# Minibinder substitutions against a Paenibacillus ATP-binding cassette domain-containing protein

Target sequence: MENIYELMNQQPLVKESESPLSVDKFEGHIDLKDVHFRYREVTPVLQGMNLSIRSGEKVAIVGTSGSGKSTVSKLIGRFYDPTQGDILLDGINLKQLPLNQIRDHIGYVFQETFLFGTTVLENIRFGNPSATDEEIITAAKIAYADNFITSLPNGYNTLIGERGIKLSGGQKQRIAIARMFLRNPQIIILDEATSSLDNLSEIEVQQAMESIMKGRTTIAIAHRLSTIRYYDNIVVLKNGRIMETGTYEMLLARREHFYQLVTSERSQYEATTLAN

Starting binder sequence: GEEEARRNRKFAIQILYEMRMLLSEYEKLQLKEDDADSRELRRSARRIRRYLEKYAYDDDDDIEVSRDEANEMNRLHVRFYELVRRKVLRRQQ

Predicted structure:
């Protein structure tokens, strides 16, 4: 373990390249090559991960708590650099790309969306401070949010967040999706973003989510296995290692790690249903 | 209790993410002016970097933040956005 004083005096975790390779357009192909990572612990979080995600592919990463799922997403977004190995975007090492290009083109949608203490309009504009009001309204329409926003007491000028009007989880999430439309990333990371139980809100959130995913590379960190049935590829993590990959049906038929996860989830659901 | 602590943690994680994004927008400005807004932007950017550094070495699941600190981070973040937005707007004219 390194000296704690040395850790406290370290430069920022990631550094801008001295000679960044600017790129006109990203296709969204991602490669993790022999990726290892640990925070401060001697126990690695990721242990030699190899994964290729094709442009436009919809990939789900599943596993139990502590398997490394969220860490993979943070490494792809270059919140951290790997301890060993390389992460490539369109064949270019993330370390060689301008940080702002990485951040502009990799966006996150969280399961639980918190709104900021300002208007609906400005909450959406957070995605792109340069956006016009017309662009914001268009993004809200694409995210299936415009109808409920225009029904609020002051429409887009309604105060929300801490001291404002309370919105449902589905309404908050559609605002986050509109924000994502304004960012217009080529790569989208979904962190449990569609596990809501509100059927009507889930339909509109699902439609908005499908809209933002179209033509973009999607990486979903999934805790509810029912939401990933139609993804192109499912990656099963355990203890920082990939155990299986394949489609939902192929992994079920294999009756190994993914099957065990699905079976455990069904048993919990059946137990809850019988109790009712 | 535990549920409030979990909510504060998730809120802080989202704010830290948004701070990273806004800091990138701020850096694109390549701010050279020395007016009052520009001075506040520089001070706010330094505070944001300190928050990002404070939580840089821990897994998200290990982040502990009080309600007061989460609210302070949020206020800083919203104010920083307002100043960035104002600079962006002026440069589009």
């Amino acid at each position: 373990m390194e000296n704690i004083y040395e850790l406290m005096n370290q430069q920022p975790l990631v550094k801008e390249s001295e000679s960044p390779l600017s790129v006109d357009k990203f296709e969204g192909h991602i490669d993790l090559k022999d990726v290892h990572f640990r925070y401060r612990e001697v126990t690695p979080v990721l242990q030699g991960m190899n994964l290729s995600i094709r442009s436009g592919e919809k990939v789900a990463i599943v596993g139990t708590s502590g398997s490394g799922k969220s860490t993979v997403s943070k490494l792809i977004g270059r919140f951290y650099d790997p301890t060993q190995g390389d992460i490539l975007l369109d064949g270019i090492n993330l370390k060689q790309l301008p940080l702002n290009q990485i951040r502009d083109h990799i966006g996150y949608v969280f399961q639980e969306t918190f709104l900021f203490g300002t208007t609906v309009l400005e909450n959406i504009r957070f995605g792109n401070p340069s956006a016009t009001d017309e662009e914001i309204i268009t993004a809200a329409k694409i995210a299936y949010a415009d109808n409920f926003i225009t029904s609020l007491p002051n429409g887009y000028n309604t105060l929300i967040g801490e001291r404002g009007i309370k919105l449902s989880g589905g309404q908050k999430q559609r605002i986050a999706i509109a924000r994502m439309f304004l960012r217009n990333p080529q790569i989208i990371i979904l962190d449990e973003a569609t596990s809501s139980l509100d059927n009507l809100s889930e339909i509109e959130v699902q439609q908005a989510m499908e809209s933002i995913m179209k033509g973009r590379t999607t990486i979903a960190i999934a805790h509810r296995l029912s939401t990933i049935r139609y993804y192109d590829n499912i990656v099963v993590l355990k203890n920082g290692r990939i155990m299986e990959t394949g489609t939902y049906e192929m992994l079920l038929a294999r009756r190994e790690h993914f099957y065990q996860l699905v079976t455990s989830e069904r048993s919990q659901y059946e137990a809850t249903t019988l109790a009712n | 209790g535990e549920e409030e602590a979990r909510r504060n943690r998730k809120f802080a994680i989202q704010i830290l993410y948004e701070m990273r994004m806004l800091l990138s927008e701020y850096e694109k400005l390549q701010l050279k002016e020395d007016d009052a807004d520009s001075r506040e932007l520089r001070r706010s950017a330094r505070r944001i970097r300190r928050y990002l550094e404070k939580y840089a070495y821990d897994d998200d699941d290990d982040i502990e933040v009080s309600r007061d600190e989460a609210n302070e981070m949020n206020r800083l973040h919203v104010r920083f956005y307002e100043l960035v937005r104002r600079k962006v707007l002026r440069r589009q004219q």

Every structure here is computed, and every verdict on binding comes from a predicted interface score rather than a measurement.

## Helix 3 and the edges of the site

What happens when the starting binder takes H77Y and Q92K, both in helix 3?

Prediction: The design is inferior by the score, and neither substitution is kept. Y77 lies against target F116 and F126 as the histidine does, and K92 retains the hydrogen bond to the backbone of target S130. Such similar contacts leave the decline unexplained.

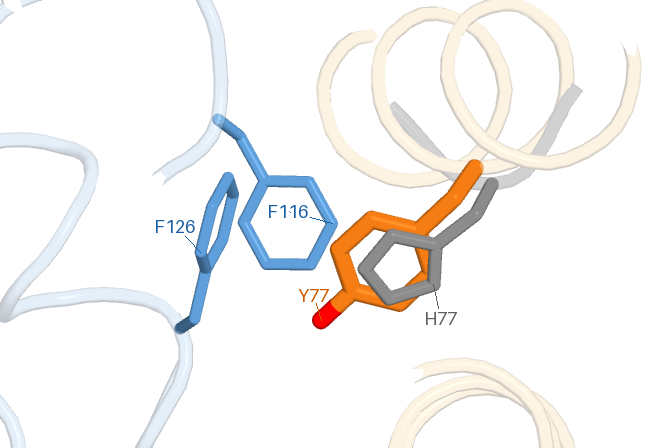
H77Y beside target F116 and F126, with the old side chain in gray, the new one in orange and target residues in blue. In every panel, a dashed line is a polar contact in that particular model; a bond that most other predictions lack is treated as absent in the text.

How do S24Q and E25Y, in helix 1, compare with the start?

Prediction: Predicted affinity is about the same, so the start stays. Binder position 24 trades a hydrogen bond to target R103 for one to D104. Y25 still touches target P129 and removes a negative charge near D104, but the pair brings no net gain.

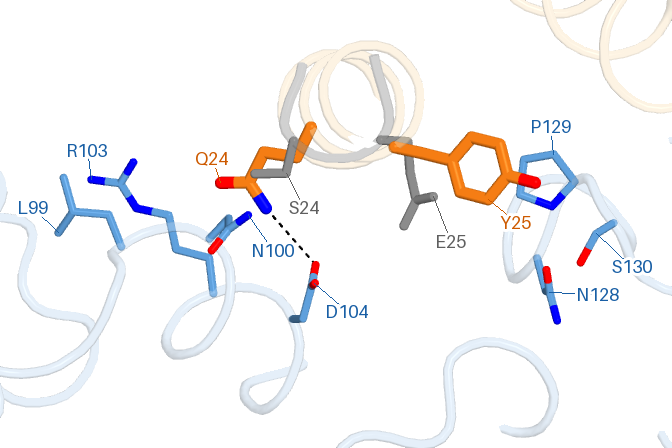
S24Q and E25Y with target N100, R103, D104 and P129.

What follows from D59I in the binder's loop together with V88T in helix 3?

Prediction: The pair is predicted to be damaging and is dropped. I59 keeps the contact with target Y39, while the more polar T88 touches target S130 but no longer P129. Losing that nonpolar contact may matter, as may removing the loop charge.

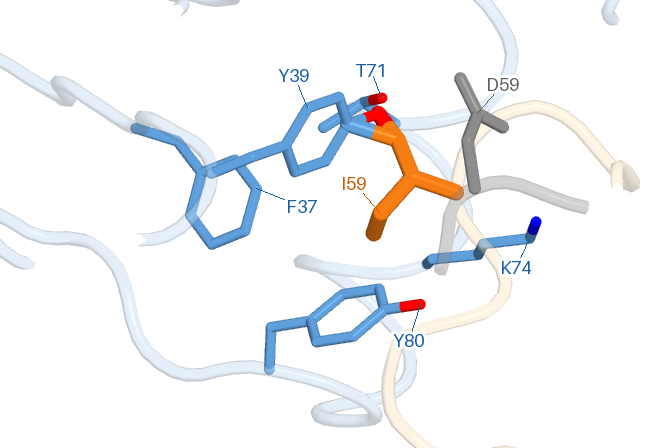
D59I near target F37, Y39, K74 and Y80.

How does R85W, alone in helix 3, fare?

Prediction: Predicted affinity is far lower, and the start remains the best design so far. Although close to the positive target R125, the arginine donates a hydrogen bond to the backbone of target P129. Tryptophan touches both residues but loses that bond. The binder also shifts, breaking the bond from its Q14 to the target F114 backbone and the salt bridge from its E18 to target R183. The bulky ring probably cannot fit the original arrangement.

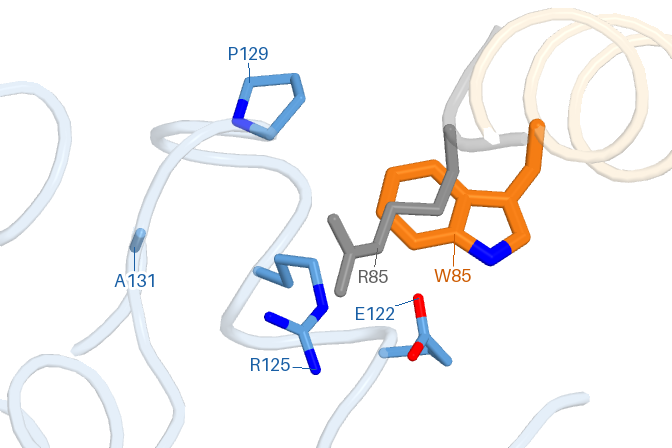
R85W among target E122, R125, P129 and A131.

## Around target F114 and F126

What is the effect of F11R and M19F in helix 1?

Prediction: The design is level with the start by the score and is not adopted. Arginine rests against target F114 just as phenylalanine does, suggesting that this contact needs no aromatic ring. Neither residue at binder position 19 makes lasting contact with the target.

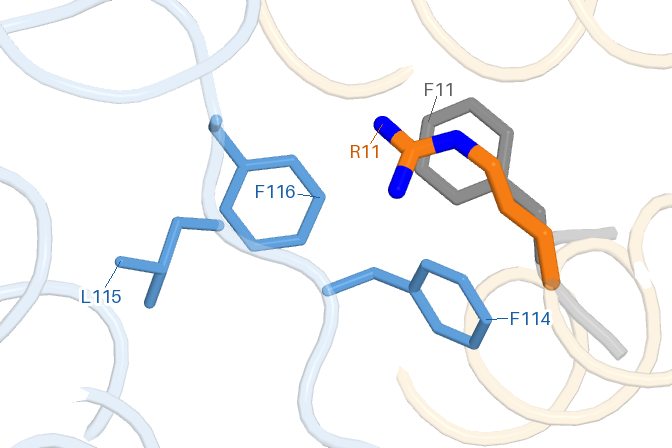
F11R alongside target F114, L115 and F116.

Where does a design with Q14E in helix 1 and V88I in helix 3 stand?

Prediction: The pair is predicted to be tolerated, without gain, and is set aside. E14 preserves the glutamine's contacts with target F110 and F114, including the backbone hydrogen bond, and adds a salt bridge to target R179. I88 covers target P129 and S130 as valine does. The cost of taking a charge out of water may offset the new bridge.

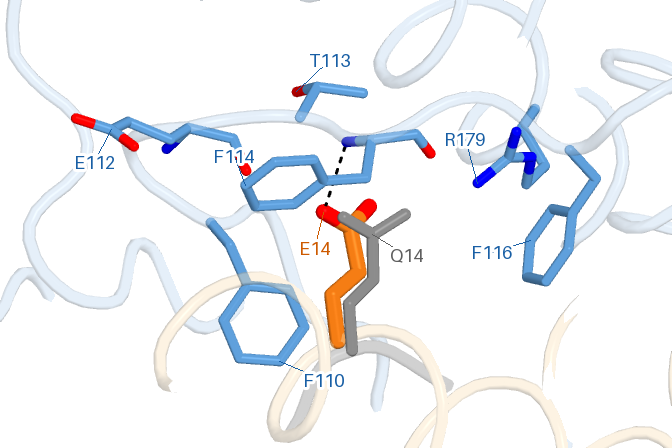
Q14E with target F110, T113, F114 and R179.

What does Y81F, which removes a hydroxyl from helix 3, do?

Prediction: Predicted affinity is higher, making this the best design so far. The ring stays against target R125, F126 and P129 but gives up its hydrogen bond to target E122. Elsewhere, binder I15 and N74 come into contact with target F116. The site seems to favor a plain hydrophobic ring, perhaps because the hydroxyl's bond does not repay its partial burial.

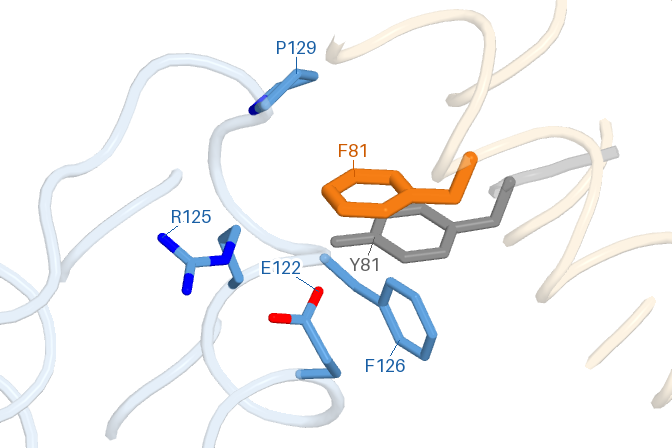
Y81F surrounded by target E122, R125, F126 and P129.

## Charged contacts and the binder's surface

With F81 carried forward, how does K10R in helix 1 perform?

Prediction: It is about equal by the score, so K10 stays. Either side chain forms a salt bridge with target E112, although the arginine loses the lysine's contact with target F114.

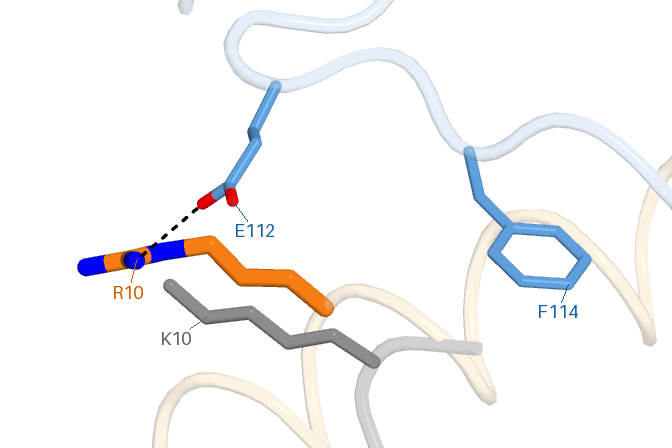
K10R next to target E112 and F114.

What about the opposite exchange, R67K, in helix 3?

Prediction: Predicted affinity is essentially unchanged, and R67 is retained. The salt bridge to target E162 survives, so either positive side chain appears to serve.

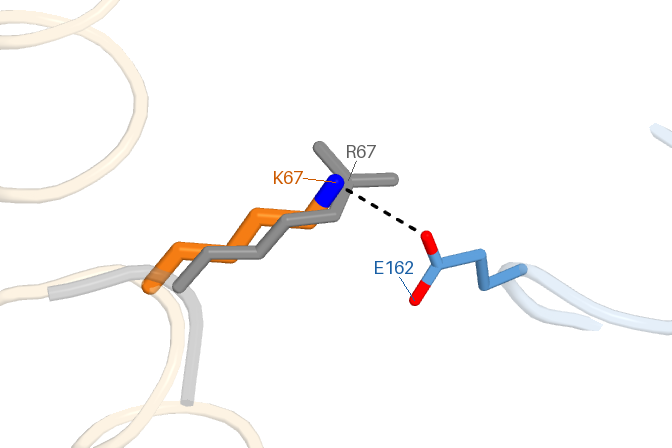
R67K and target E162.

How does the binder respond to L22A in helix 1 with R90E in helix 3?

Prediction: The pair is predicted to be advantageous, and both substitutions are kept. Neither position holds a persistent target contact before or after, though binder V88 gains one with target P129. The contacts do not explain the improvement or show which substitution is responsible.

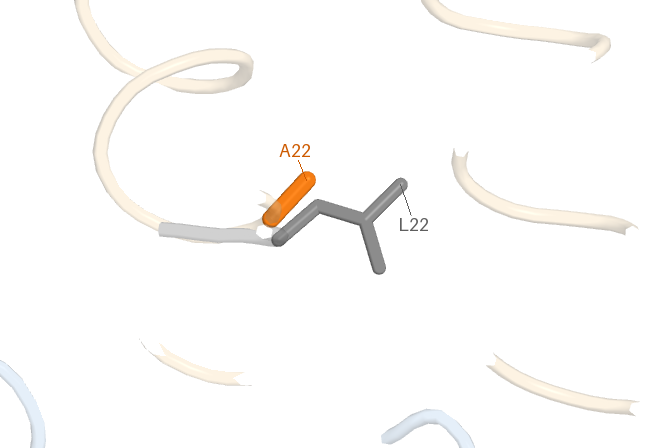
L22A, with no target residue close enough to be drawn.

On this new background, what comes of K10R and K28F in helix 1?

Prediction: The design is inferior by the score and is discarded. Binder position 10 exchanges a hydrogen bond to target Q111 for a salt bridge to E112. F28 still meets target N100 but cannot reproduce the lysine's salt bridge to D104. Since K10R alone is neutral on the earlier background, K28F is the likelier cause.

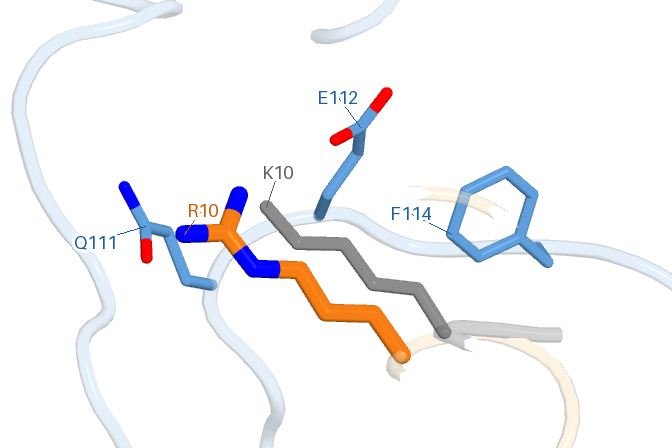
K10R with target Q111, E112 and F114.

## The binder's loop and the helical contacts

What results from F11R in helix 1 combined with D58I in the loop?

Prediction: This design is superior by the score, and both substitutions go forward. R11 maintains the contact with target F114. Whereas D58 only grazes target K74 and Y80, I58 leans on target R40, and the backbones of binder A56 and Y57 gain hydrogen bonds to that residue. A better seated loop is a plausible reason, given the neutral result for F11R with M19F, but D58I is never tested alone.

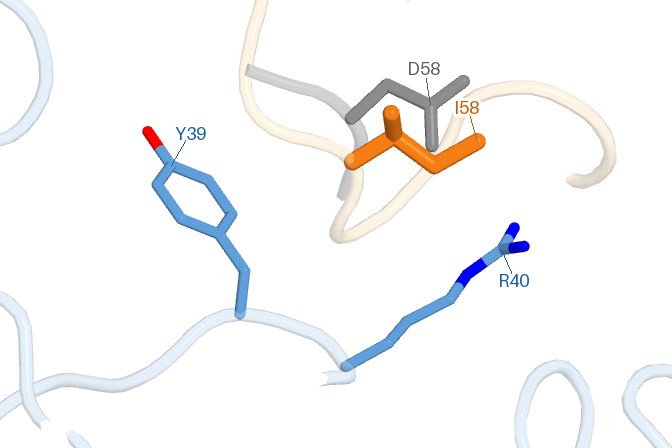
D58I beside target Y39 and R40.

How does R85I in helix 3 compare with the best design so far?

Prediction: Predicted affinity is lower, so R85 remains. Isoleucine offers nonpolar contact with target F126 and P129 but forfeits the arginine's hydrogen bonds to the backbone of target P129 and A131. Together with R85W, this suggests that bonding to that loop outweighs any repulsion from target R125.

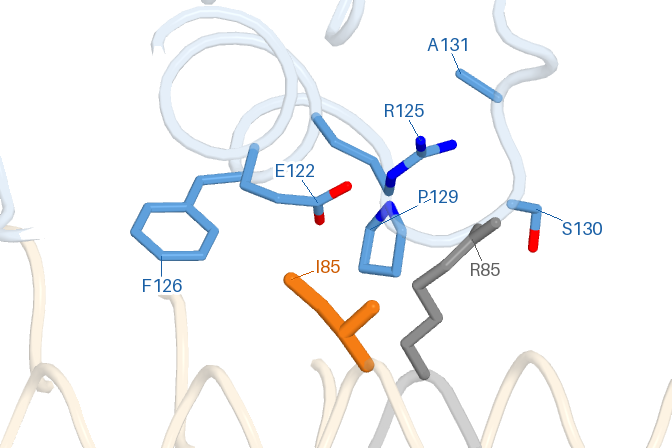
R85I near target R125, F126, P129 and A131.

What is the outcome of R7K and E18D, two charge-preserving substitutions in helix 1?

Prediction: Together they are predicted to be damaging, and neither is kept. R7 forms a salt bridge with target E112 and lies against F114, while K7 scarcely reaches either. E18 pairs with target R179 and R183, but the shorter D18 loses R183. Reach seems to matter as well as charge, although each substitution's share is unknown.

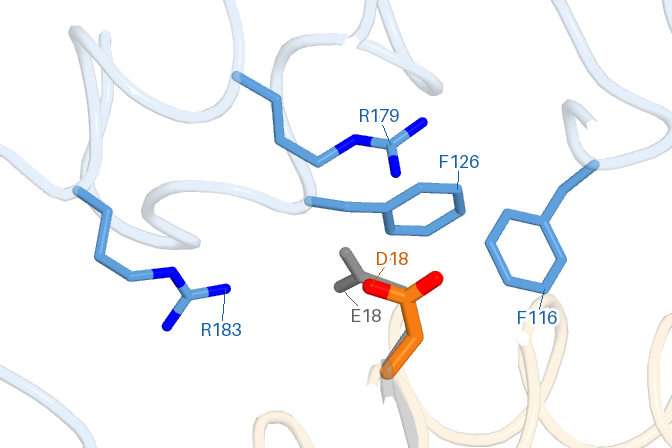
E18D with target F116, R179 and R183.

## The whole interface

The best design overall carries F11R, L22A, D58I, Y81F and R90E. Its predicted affinity is far higher than that of the start, and its interface is modelled with confidence.

Final binder sequence: GEEEARRNRKRAIQILYEMRMALSEYEKLQLKEDDADSRELRRSARRIRRYLEKYAYIDDDDIEVSRDEANEMNRLHVRFFELVRRKVLERQQ

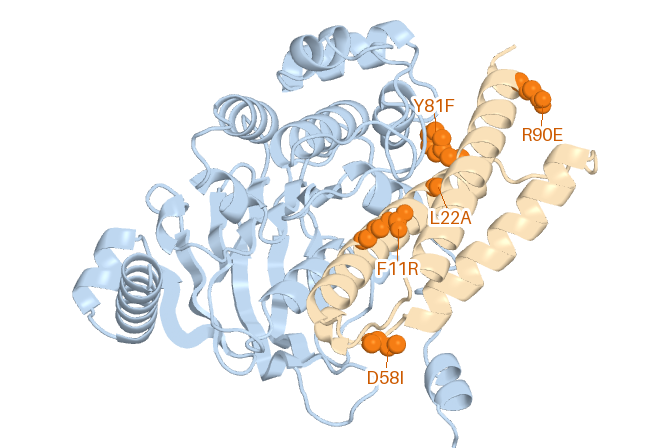
The final complex, with the target in pale blue, the binder in pale orange and side chains that differ from the start as orange spheres.

In binder helix 1, the predictions favor long charged side chains that reach their partners: R7 for target E112, E18 for target R179 and R183, and K28 for target D104. Glutamine or glutamate at position 14 bonds to the target F114 backbone, while Y17, never varied, lies among target F79, Y108 and F110.

In helix 3, they favor phenylalanine at 81 against target F126 and P129, and arginine at 85 to bond with the nearby target backbone. In the loop, isoleucine at 58 beside target R40 probably helps.

The predictions argue against hydrophobic replacements at binder position 85, especially tryptophan. Less certainly, because the substitutions come in pairs, they also disfavor shortening the side chains at 7 and 18, removing the charge at 28, and combining H77Y with Q92K or D59I with V88T.